# Reshaping an antibody Fv against an inovirus-type Gp2 protein

Our target was an inovirus-type Gp2 protein from *Escherichia coli*, and the chain we worked with may be a single domain of it. In filamentous phages, the gene 2 protein starts replication of the viral DNA. Everything that follows, structures and outcomes alike, was computed by a model rather than measured in a lab.

Target sequence: MPKSYTPNWFFTALLDNHINQMMARYSCLRALRMDFFYRKDTPDFLQPDHRWLELQLRMLLEQVEQFENIVGFFWVIEWTADHGFHAHVVFWIDRQRVKKIYPFAERIAECWQAITYNCGSAHRKRKLTAVCSHQTRIGNLDAHLTQTD

The binder was an antibody Fv, one VH paired with one VL.

Starting design: VH: EVQLQESGPSLVKPSQTLSLTCSVTGDSIDSRFYSWIRKFPGNKLEYMGYISYSGNTNYHPSLKSRISITRDTSKNQHYLQLSSVTTEDTATYYCANDGLEYWGEGTLVTVSA VL: DIVLTQSPATLSVTPGDSVSLSCRASQSVYFRLHWYQQKSHESPRLLIKYASESVSGIPSRFSGSGSGTDFTLSINSVETEDFGMYFCQQSLQLPPTFGGGTKLEIK

Predicted structure:
Amino acid sequence: MPKSYTPNWFFTALLDNHINQMMARYSCLRALRMDFFYRKDTPDFLQPDHRWLELQLRMLLEQVEQFENIVGFFWVIEWTADHGFHAHVVFWIDRQRVKKIYPFAERIAECWQAITYNCGSAHRKRKLTAVCSHQTRIGNLDAHLTQTD
Amino acid sequence: EVQLQESGPSLVKPSQTLSLTCSVTGDSIDSRFYSWIRKFPGNKLEYMGYISYSGNTNYHPSLKSRISITRDTSKNQHYLQLSSVTTEDTATYYCANDGLEYWGEGTLVTVSA
Amino acid sequence: DIVLTQSPATLSVTPGDSVSLSCRASQSVYFRLHWYQQKSHESPRLLIKYASESVSGIPSRFSGSGSGTDFTLSINSVETEDFGMYFCQQSLQLPPTFGGGTKLEIK
Repeated sequence: MPKSYTPNWFFTALLDNHINQMMARYSCLRALRMDFFYRKDTPDFLQPDHRWLELQLRMLLEQVEQFENIVGFFWVIEWTADHGFHAHVVFWIDRQRVKKIYPFAERIAECWQAITYNCGSAHRKRKLTAVCSHQTRIGNLDAHLTQTD
Repeated sequence: EVQLQESGPSLVKPSQTLSLTCSVTGDSIDSRFYSWIRKFPGNKLEYMGYISYSGNTNYHPSLKSRISITRDTSKNQHYLQLSSVTTEDTATYYCANDGLEYWGEGTLVTVSA
Repeated sequence: DIVLTQSPATLSVTPGDSVSLSCRASQSVYFRLHWYQQKSHESPRLLIKYASESVSGIPSRFSGSGSGTDFTLSINSVETEDFGMYFCQQSLQLPPTFGGGTKLEIK
């Protein structure tokens, strides 16, 4: 099975560049980390490569981009024996527009379920510390997009 | 075992609002998505929209201005409202689960003066 | 919207014949194609999901094949209870869309 999406120093550099680009436009960002999976007994799970997941993930991202409070995203696809192909996504939210992330994550998870025709599930992960571009960063982003639970 | 049953008036006048109820047994409506589908005379099927397990909705673009899907979780029911109906809305209306695997019996709604 | 074109519109057969019903999509739907049967005065019944996956409680004489844009429902040795309408449905994009149907009738 191909694992070309497994993070390394190259991934870290891509993430750093992405964060820098976002912070050039926004004063404070909140990270919403979500993982996107297929259920084991579905044809979606059994696909031989990442292309099916990428297609459906891009469909999700097109819908989520229409959410007024999402200002960017970053994603990686991973394969493991337990979960097959799955995605780790960080959605960047303008902190000054969104007070509660929990209902927002639930809406995204339901979009994934609809797009995948009930073959997929999505899970919110522990929140990252907010990142602000003015004067001083108030915390660190969790760069571990492969963590679960 | 999931069972679905549509109910509501079989005759509606043009310009009025069509209102239907889907009663669900064997499952809780806050555990999965539920859909409305209609079948026109001539066997054309049209997906109308869904309501999610948390109450969020998604509608067919052509119906978005006049459709509303709502629910009452205490009664385990969800509801279809279609406003400003015309004779072209005459159809058999079905509710179904999220995989369109379980369908209700359907209810014919005729729109005529 | 993804258009599904079913052919033939009507298929007249004798019980015992084996038949194939066609569904063609206006763009690839990959494996996201499902088949339904609807008899007079009944609700649609799911026969095949995801192009070729069997559904519990459906007789084994029903099978599906194809991927992408061209799909086939096969019925081996048609029985009298099989006469009625057959629809294909795609689940790749919202809204899901249905084909115009094939009527299977007794010759």

Residues are numbered sequentially along each chain as shown, not by an antibody scheme.

## The site

The site was mostly helical, with a few loop residues. In the starting model, VH leaned on the target's Glu110, Gln113 and Ala114. Phe33 in CDR-H1 packed there, while CDR-H2 supplied hydrogen bonds to Glu110 from Ser52, Ser54 and Asn56. VL covered the target's Pro43, Asp44, Gln47, Trp52 and Leu55, mainly through Tyr30, Phe31 and Arg32 in CDR-L1. Between these two patches sat the target's Tyr117 and Asn118, within reach of both chains.

Each candidate below was compared with the parent sequence, meaning the best design up to that point.

## VH D98T / VL Q89V

The first candidate changed both chains. VH Asp98, in CDR-H3, had hydrogen-bonded to the target's Asn118 and packed against it. VL Gln89, in CDR-L3, had hydrogen-bonded to the target's Tyr117.

Applied to the parent sequence, D98T/Q89V was predicted to disfavor binding strongly, so the parent stayed as it was. The model could not place this candidate with confidence, which leaves no new contacts to read. Valine's side chain cannot hydrogen-bond, and that may have contributed, but the pair was never separated.

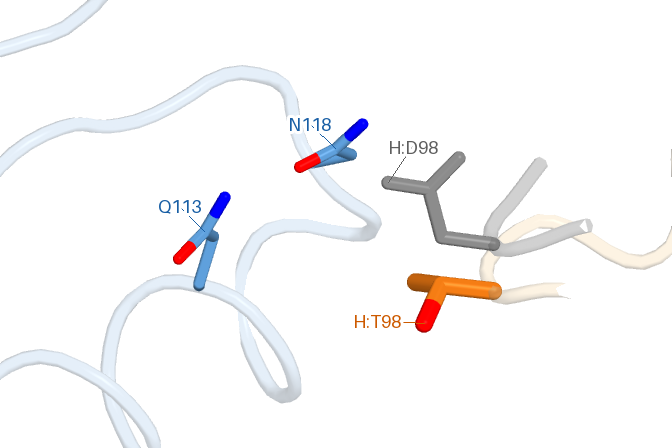
Close-up of VH D98T near target residues Gln113 and Asn118, with the old side chain in gray, the new one in orange and the target's residues in blue. In every panel, a dashed line is a polar contact in that particular model; the discussion ignores those that don't recur across predictions.

## VH Y53S

Next came a single mutation in CDR-H2. VH Tyr53 had packed its ring on the target's Glu110.

From what the model said, Y53S likely had about no effect on binding, and it was not carried forward. Ser53 made a hydrogen bond to Glu110 where the tyrosine had packed. Perhaps the polar contact made up for the lost ring surface.

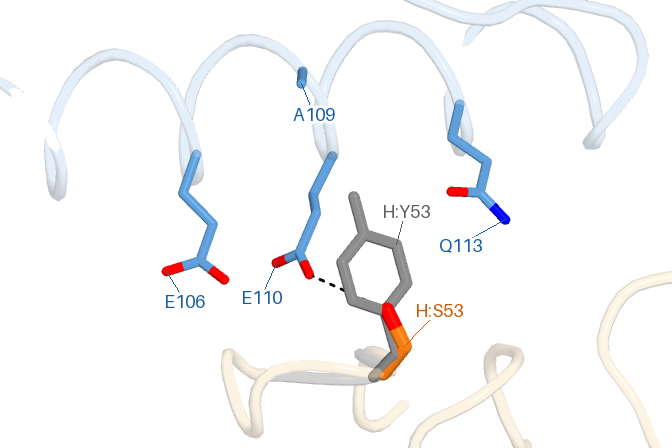
Close-up of VH Y53S with target residues Glu106, Ala109, Glu110 and Gln113.

## VH S52T

One position earlier in CDR-H2, VH Ser52 both hydrogen-bonded to and packed on the target's Glu110. Threonine keeps the hydroxyl and adds a methyl group.

What S52T did to binding, relative to the parent sequence, was improve it, by the model's prediction. Thr52 became part of the new parent. It kept both contacts with Glu110, and the neighboring VH Ser54 now also packed on the target's Glu106. The extra methyl may have helped by adding a little nonpolar surface, though the contacts changed too little to settle the matter.

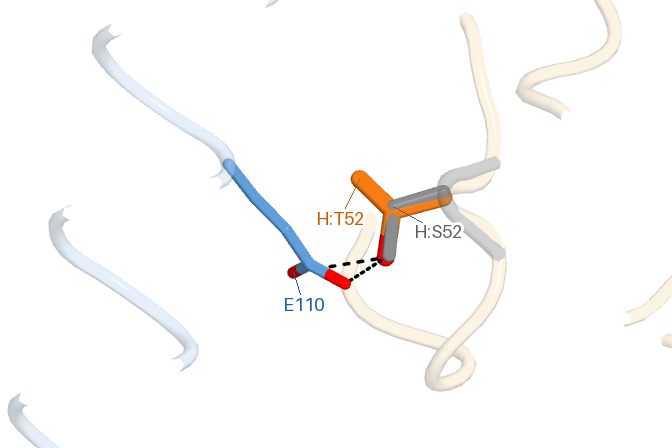
Close-up of VH S52T with target residue Glu110.

## VL Y30S / VL Y50E

We then moved to the light chain, with two tyrosines replaced at once. VL Tyr30, in CDR-L1, had packed on the target's Trp52 and Leu55. VL Tyr50, in CDR-L2, had packed on the target's Pro43, Tyr117 and Cys119, and its side chain had hydrogen-bonded to the backbone of Tyr117.

Applied to the parent sequence, Y30S/Y50E was predicted to disfavor binding strongly, and it was dropped. No trustworthy pose came back. The likely problem was the loss of two aromatic rings from a largely nonpolar patch, but this candidate cannot say which loss mattered more.

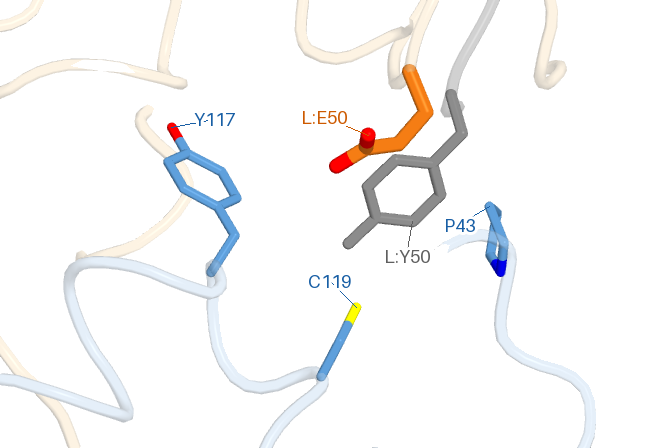
Close-up of VL Y50E with target residues Pro43, Tyr117 and Cys119.

## VH D98G / VL R32S

This candidate returned to VH Asp98, which was still hydrogen-bonded to the target's Asn118, and paired it with VL Arg32 in CDR-L1. That arginine was busy: it formed a salt bridge with the target's Asp44, packed on Trp52 and Thr116, and hydrogen-bonded to the backbone of Ile115 and Thr116.

From what the model said, D98G/R32S likely diminished binding by a large margin, so neither mutation was kept. The complex again had no reliable placement. Serine carries no charge, so it could not have kept the salt bridge to Asp44. That is a plausible cause, though the glycine may share the blame.

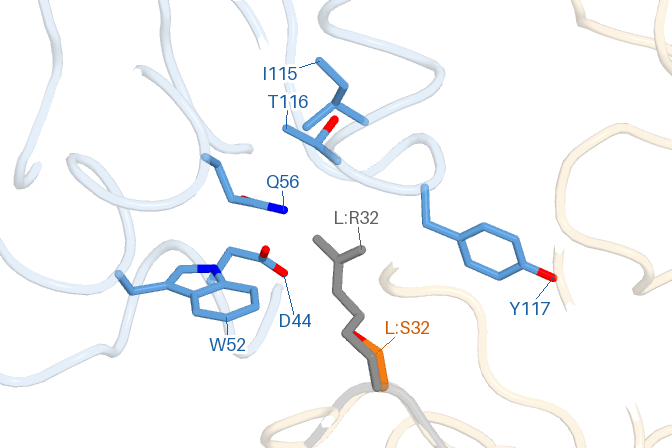
Close-up of VL R32S, the variant laid onto the earlier design's pose, with target residues Asp44, Trp52, Gln56, Ile115, Thr116 and Tyr117.

## VL F31Y / VL S91M

Here VL Phe31, in CDR-L1, gained a hydroxyl, and VL Ser91, in CDR-L3, became a much larger methionine. Phe31 had packed on the target's Pro43, Asp44, Gln47 and Trp52. Ser91 had packed on Tyr117.

What F31Y/S91M did to binding, relative to the parent sequence, was reduce it, according to the prediction, and the parent was unchanged. Locally this is surprising. Tyr31 kept all four packing partners and added hydrogen bonds to Asp44 and Trp52, Met91 stayed on Tyr117, and VL Leu94 picked up Ala114. Elsewhere, however, hydrogen bonds disappeared from VH Asp98, VH Gly99 and VL Arg32. Those losses may outweigh the local gains, and the bulk of methionine may have helped cause them.

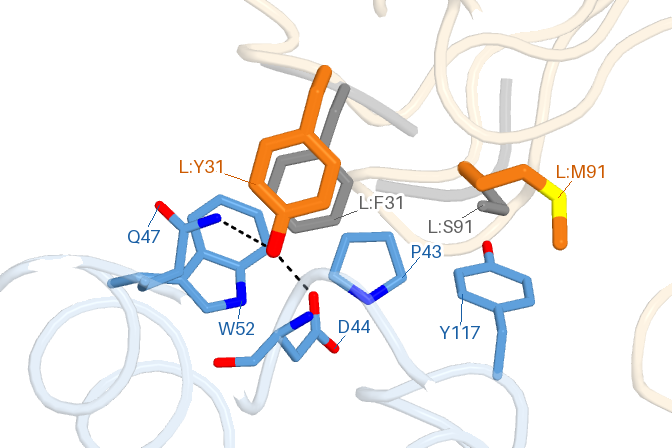
Close-up of VL F31Y and VL S91M with target residues Pro43, Asp44, Gln47, Trp52 and Tyr117.

## VH F33Y

The same kind of exchange, phenylalanine to tyrosine, was then made alone in CDR-H1. VH Phe33 had packed on the target's Glu110, Gln113 and Ala114.

Applied to the parent sequence, F33Y was predicted to disfavor binding strongly, and Phe33 stayed. The model gave no dependable pose. Since the mutation adds nothing but a hydroxyl, the likely trouble was fitting that extra polar group where a plain ring had packed.

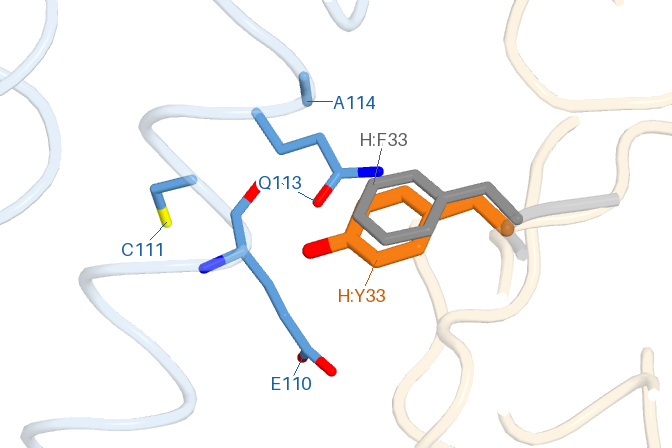
Close-up of VH F33Y, the variant laid onto the earlier design's pose, with target residues Glu110, Cys111, Gln113 and Ala114.

## VL F31L

Back at VL Phe31, with its packing on the target's Pro43, Asp44, Gln47 and Trp52, the ring was replaced by a leucine and nothing else was touched.

From what the model said, F31L likely diminished binding by a large margin, so Phe31 remained. The interface could not be modelled with confidence. Leucine is nonpolar too, so a loss of greasiness alone does not account for the drop, and the contacts leave the cause open.

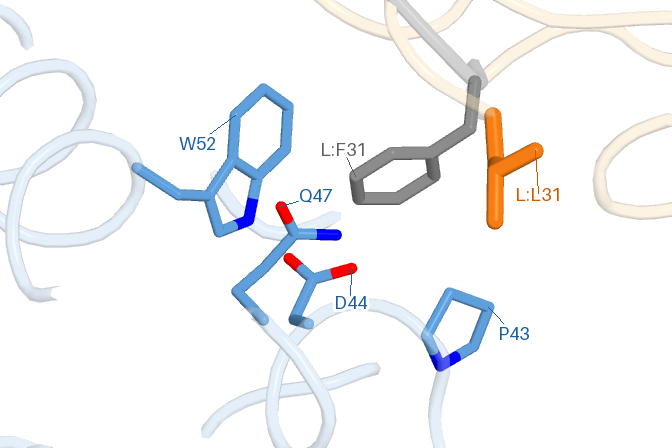
Close-up of VL F31L with target residues Pro43, Asp44, Gln47 and Trp52.

## VL Y30I

The neighboring VL Tyr30, seen earlier as half of a pair, was now tested alone. It packed on the target's Trp52 and Leu55, and isoleucine offered a nonpolar side chain without a ring.

What Y30I did to binding, relative to the parent sequence, was reduce it greatly, in the model's estimate. The tyrosine was retained. No firm pose emerged, but the result suggests that this spot calls for an aromatic ring and not just any nonpolar group.

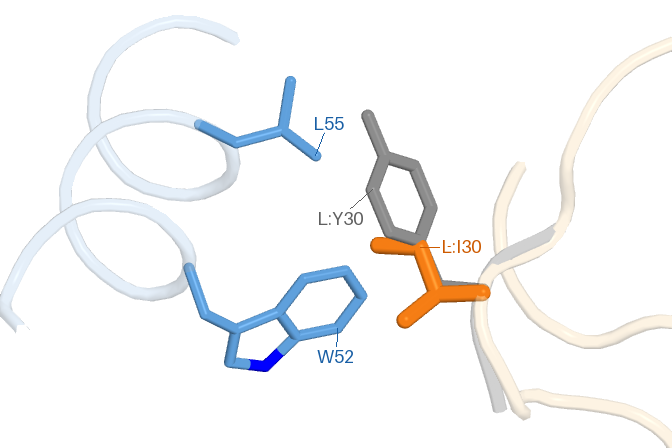
Close-up of VL Y30I, the variant laid onto the earlier design's pose, with target residues Trp52 and Leu55.

## VH Y53K / VH D98H

This candidate revisited two VH positions together. Tyr53 packed on the target's Glu110, and Asp98 hydrogen-bonded to Asn118.

Applied to the parent sequence, Y53K/D98H was predicted to favor binding, and both mutations joined S52T in the new parent. Lys53 made only marginal contact with Glu110 and Gln113. His98 did more, packing on Ala114 and Tyr117 while its side chain hydrogen-bonded to the backbone of Ala114. There were costs: VH Ser54 lost its packing on Glu106, and VH Gly99 and VL Arg32 each lost a hydrogen bond. Histidine's ring offers packing surface that aspartate lacks, a likely benefit, but the two mutations were not tested apart.

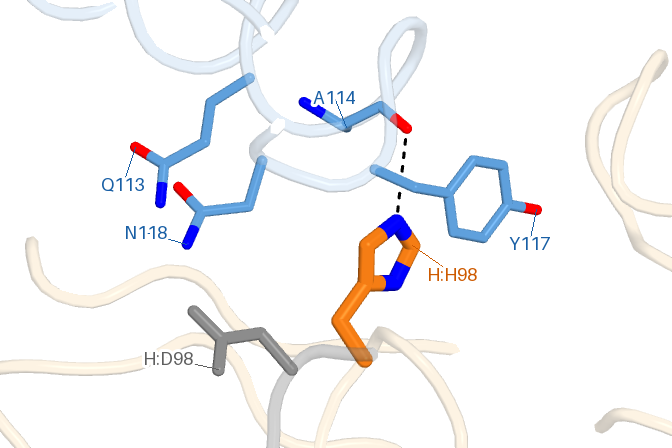
Close-up of VH D98H with target residues Gln113, Ala114, Tyr117 and Asn118.

## VH K53R

With lysine at VH 53 only grazing the target's Glu110 and Gln113, the next candidate exchanged it for arginine, keeping the positive charge.

From what the model said, K53R likely had about no effect on binding, and Lys53 stayed in the parent. Arg53 did gain a hydrogen bond to Gln113. The similar result may simply reflect the charge that both side chains share.

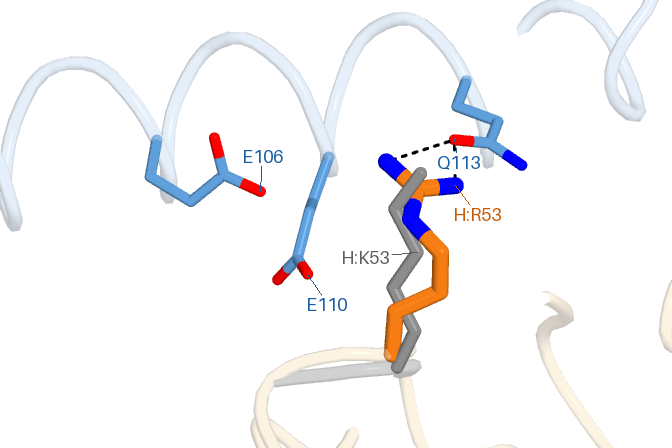
Close-up of VH K53R with target residues Glu106, Glu110 and Gln113.

## VL F31I / VL E53L

VL Phe31 came up again, this time becoming isoleucine alongside a change in CDR-L2. Phe31 held its four packing partners, Pro43, Asp44, Gln47 and Trp52, while VL Glu53 merely brushed the target's Pro43.

What F31I/E53L did to binding, relative to the parent sequence, was essentially nothing, as predicted, and neither mutation was adopted. Ile31 kept only Pro43, and Leu53 touched Pro43 as lightly as the glutamate had. VL Arg32 also gave up its packing on Trp52, and VL Tyr30 exchanged Leu55 for Gln47. In return, VH Asn56 packed on Arg107 and VL Ser28 on Trp52, which may have balanced the losses. F31L had fared far worse, but alone and in an earlier parent, so the two results are not a clean comparison.

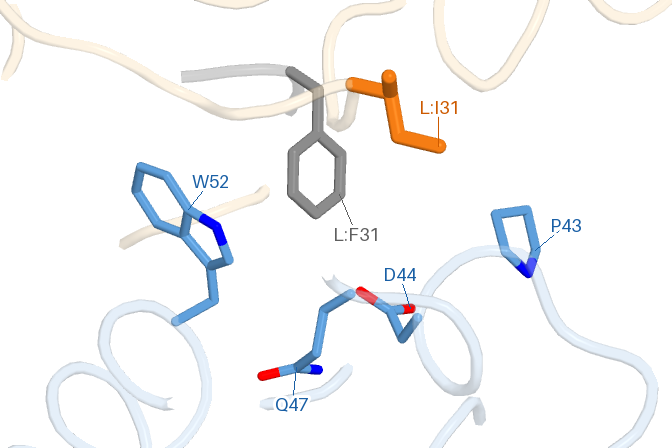
Close-up of VL F31I with target residues Pro43, Asp44, Gln47 and Trp52.

## VH S54I / VL S91Y

Two serines were enlarged next. VH Ser54, in CDR-H2, hydrogen-bonded to the target's Glu110 through both its backbone and its side chain. VL Ser91 packed on Tyr117.

Applied to the parent sequence, S54I/S91Y was predicted to disfavor binding, and both serines were kept. Ile54 packed on Glu106 and Glu110 and retained the backbone hydrogen bond, but its side chain could not replace the other one. Tyr91 stayed on Tyr117, and VL Arg32 regained a hydrogen bond to the backbone of Ile115. Losing a polar contact with a charged glutamate is a likely cause, although the tyrosine could also have contributed.

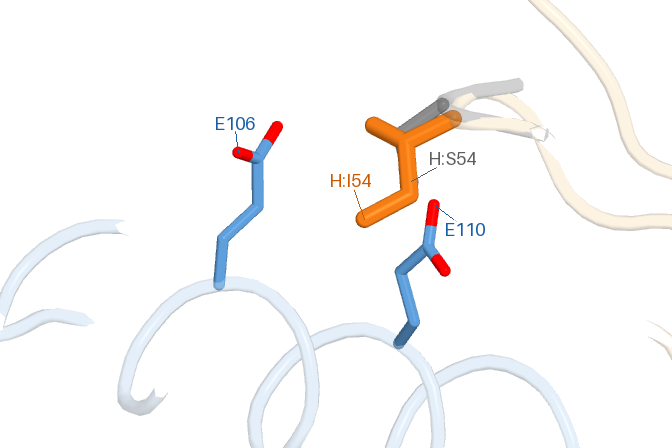
Close-up of VH S54I with target residues Glu106 and Glu110.

## VH G99E / VL L92F

This candidate enlarged one CDR-H3 residue and one CDR-L3 residue. VH Gly99 had only light contact with the target's Tyr117, and VL Leu92 packed on Trp52.

From what the model said, G99E/L92F likely enhanced binding, and both mutations entered the parent. Glu99 packed on Tyr117 and Asn118. Phe92 kept Trp52 and reached Leu55 and Met59 as well. More side-chain surface at both positions probably helped, but the shares of credit remain unknown.

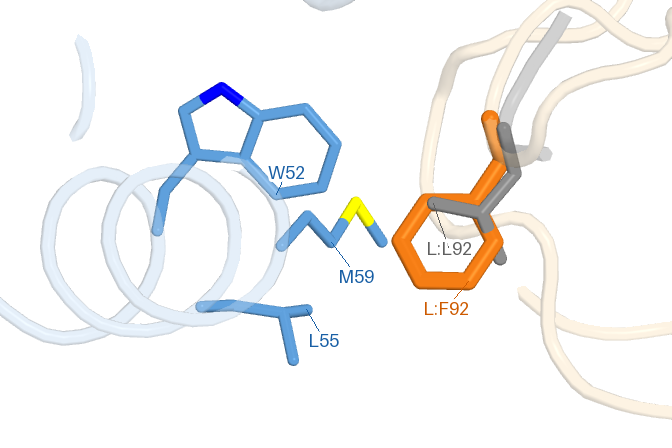
Close-up of VL L92F with target residues Trp52, Leu55 and Met59.

## The overall best design

That last candidate was the overall best. It carried S52T, Y53K, D98H and G99E in VH and L92F in VL, and it was predicted to bind far better than the starting design, with a confidently modelled interface.

Final design: VH: EVQLQESGPSLVKPSQTLSLTCSVTGDSIDSRFYSWIRKFPGNKLEYMGYITKSGNTNYHPSLKSRISITRDTSKNQHYLQLSSVTTEDTATYYCANHELEYWGEGTLVTVSA VL: DIVLTQSPATLSVTPGDSVSLSCRASQSVYFRLHWYQQKSHESPRLLIKYASESVSGIPSRFSGSGSGTDFTLSINSVETEDFGMYFCQQSFQLPPTFGGGTKLEIK

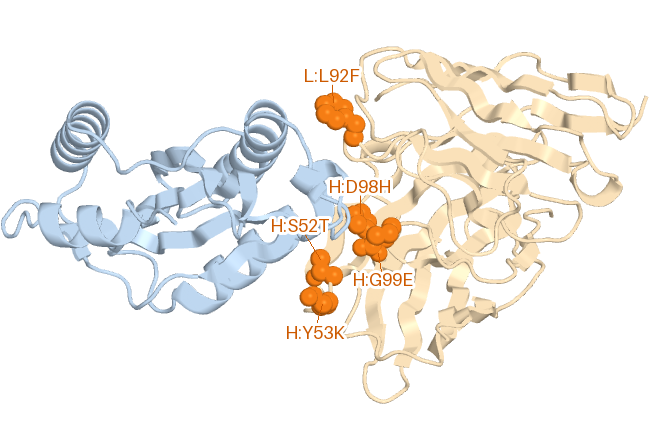
The whole final complex, with the target in pale blue, the binder in pale orange and the side chains that differ from the start as orange spheres.

## What this target wants from a binder

On the VL side, the predictions favored aromatic side chains against the target's Trp52 and Leu55. Tyr30 was the clearest case, since isoleucine alone was predicted to be far worse there. Phe92 fit the same pattern, though it arrived with G99E. Phe31 was the safest choice at its position, but not a strict rule: leucine did badly, while isoleucine was tolerated alongside E53L. Arg32 suited the acidic Asp44, and Tyr50 suited Pro43 and Tyr117, yet both were tested only in pairs.

On the VH side, position 33 favored a plain phenylalanine, with no added hydroxyl. Around the target's Glu110, the predictions favored small side chains that can hydrogen-bond, with threonine at 52 and serine at 54, although the evidence at 54 came from a pair. Position 53 was forgiving: serine matched tyrosine, and arginine matched lysine. In CDR-H3, His98 and Glu99 gave useful contacts around Ala114, Tyr117 and Asn118, each in a paired improvement.

What to avoid follows from the same results: removing the ring at VL 30, adding a hydroxyl at VH 33 and, more tentatively, losing the charge at VL 32 or placing a bulky side chain at VL 91, where both larger residues came in pairs that were predicted to bind less well.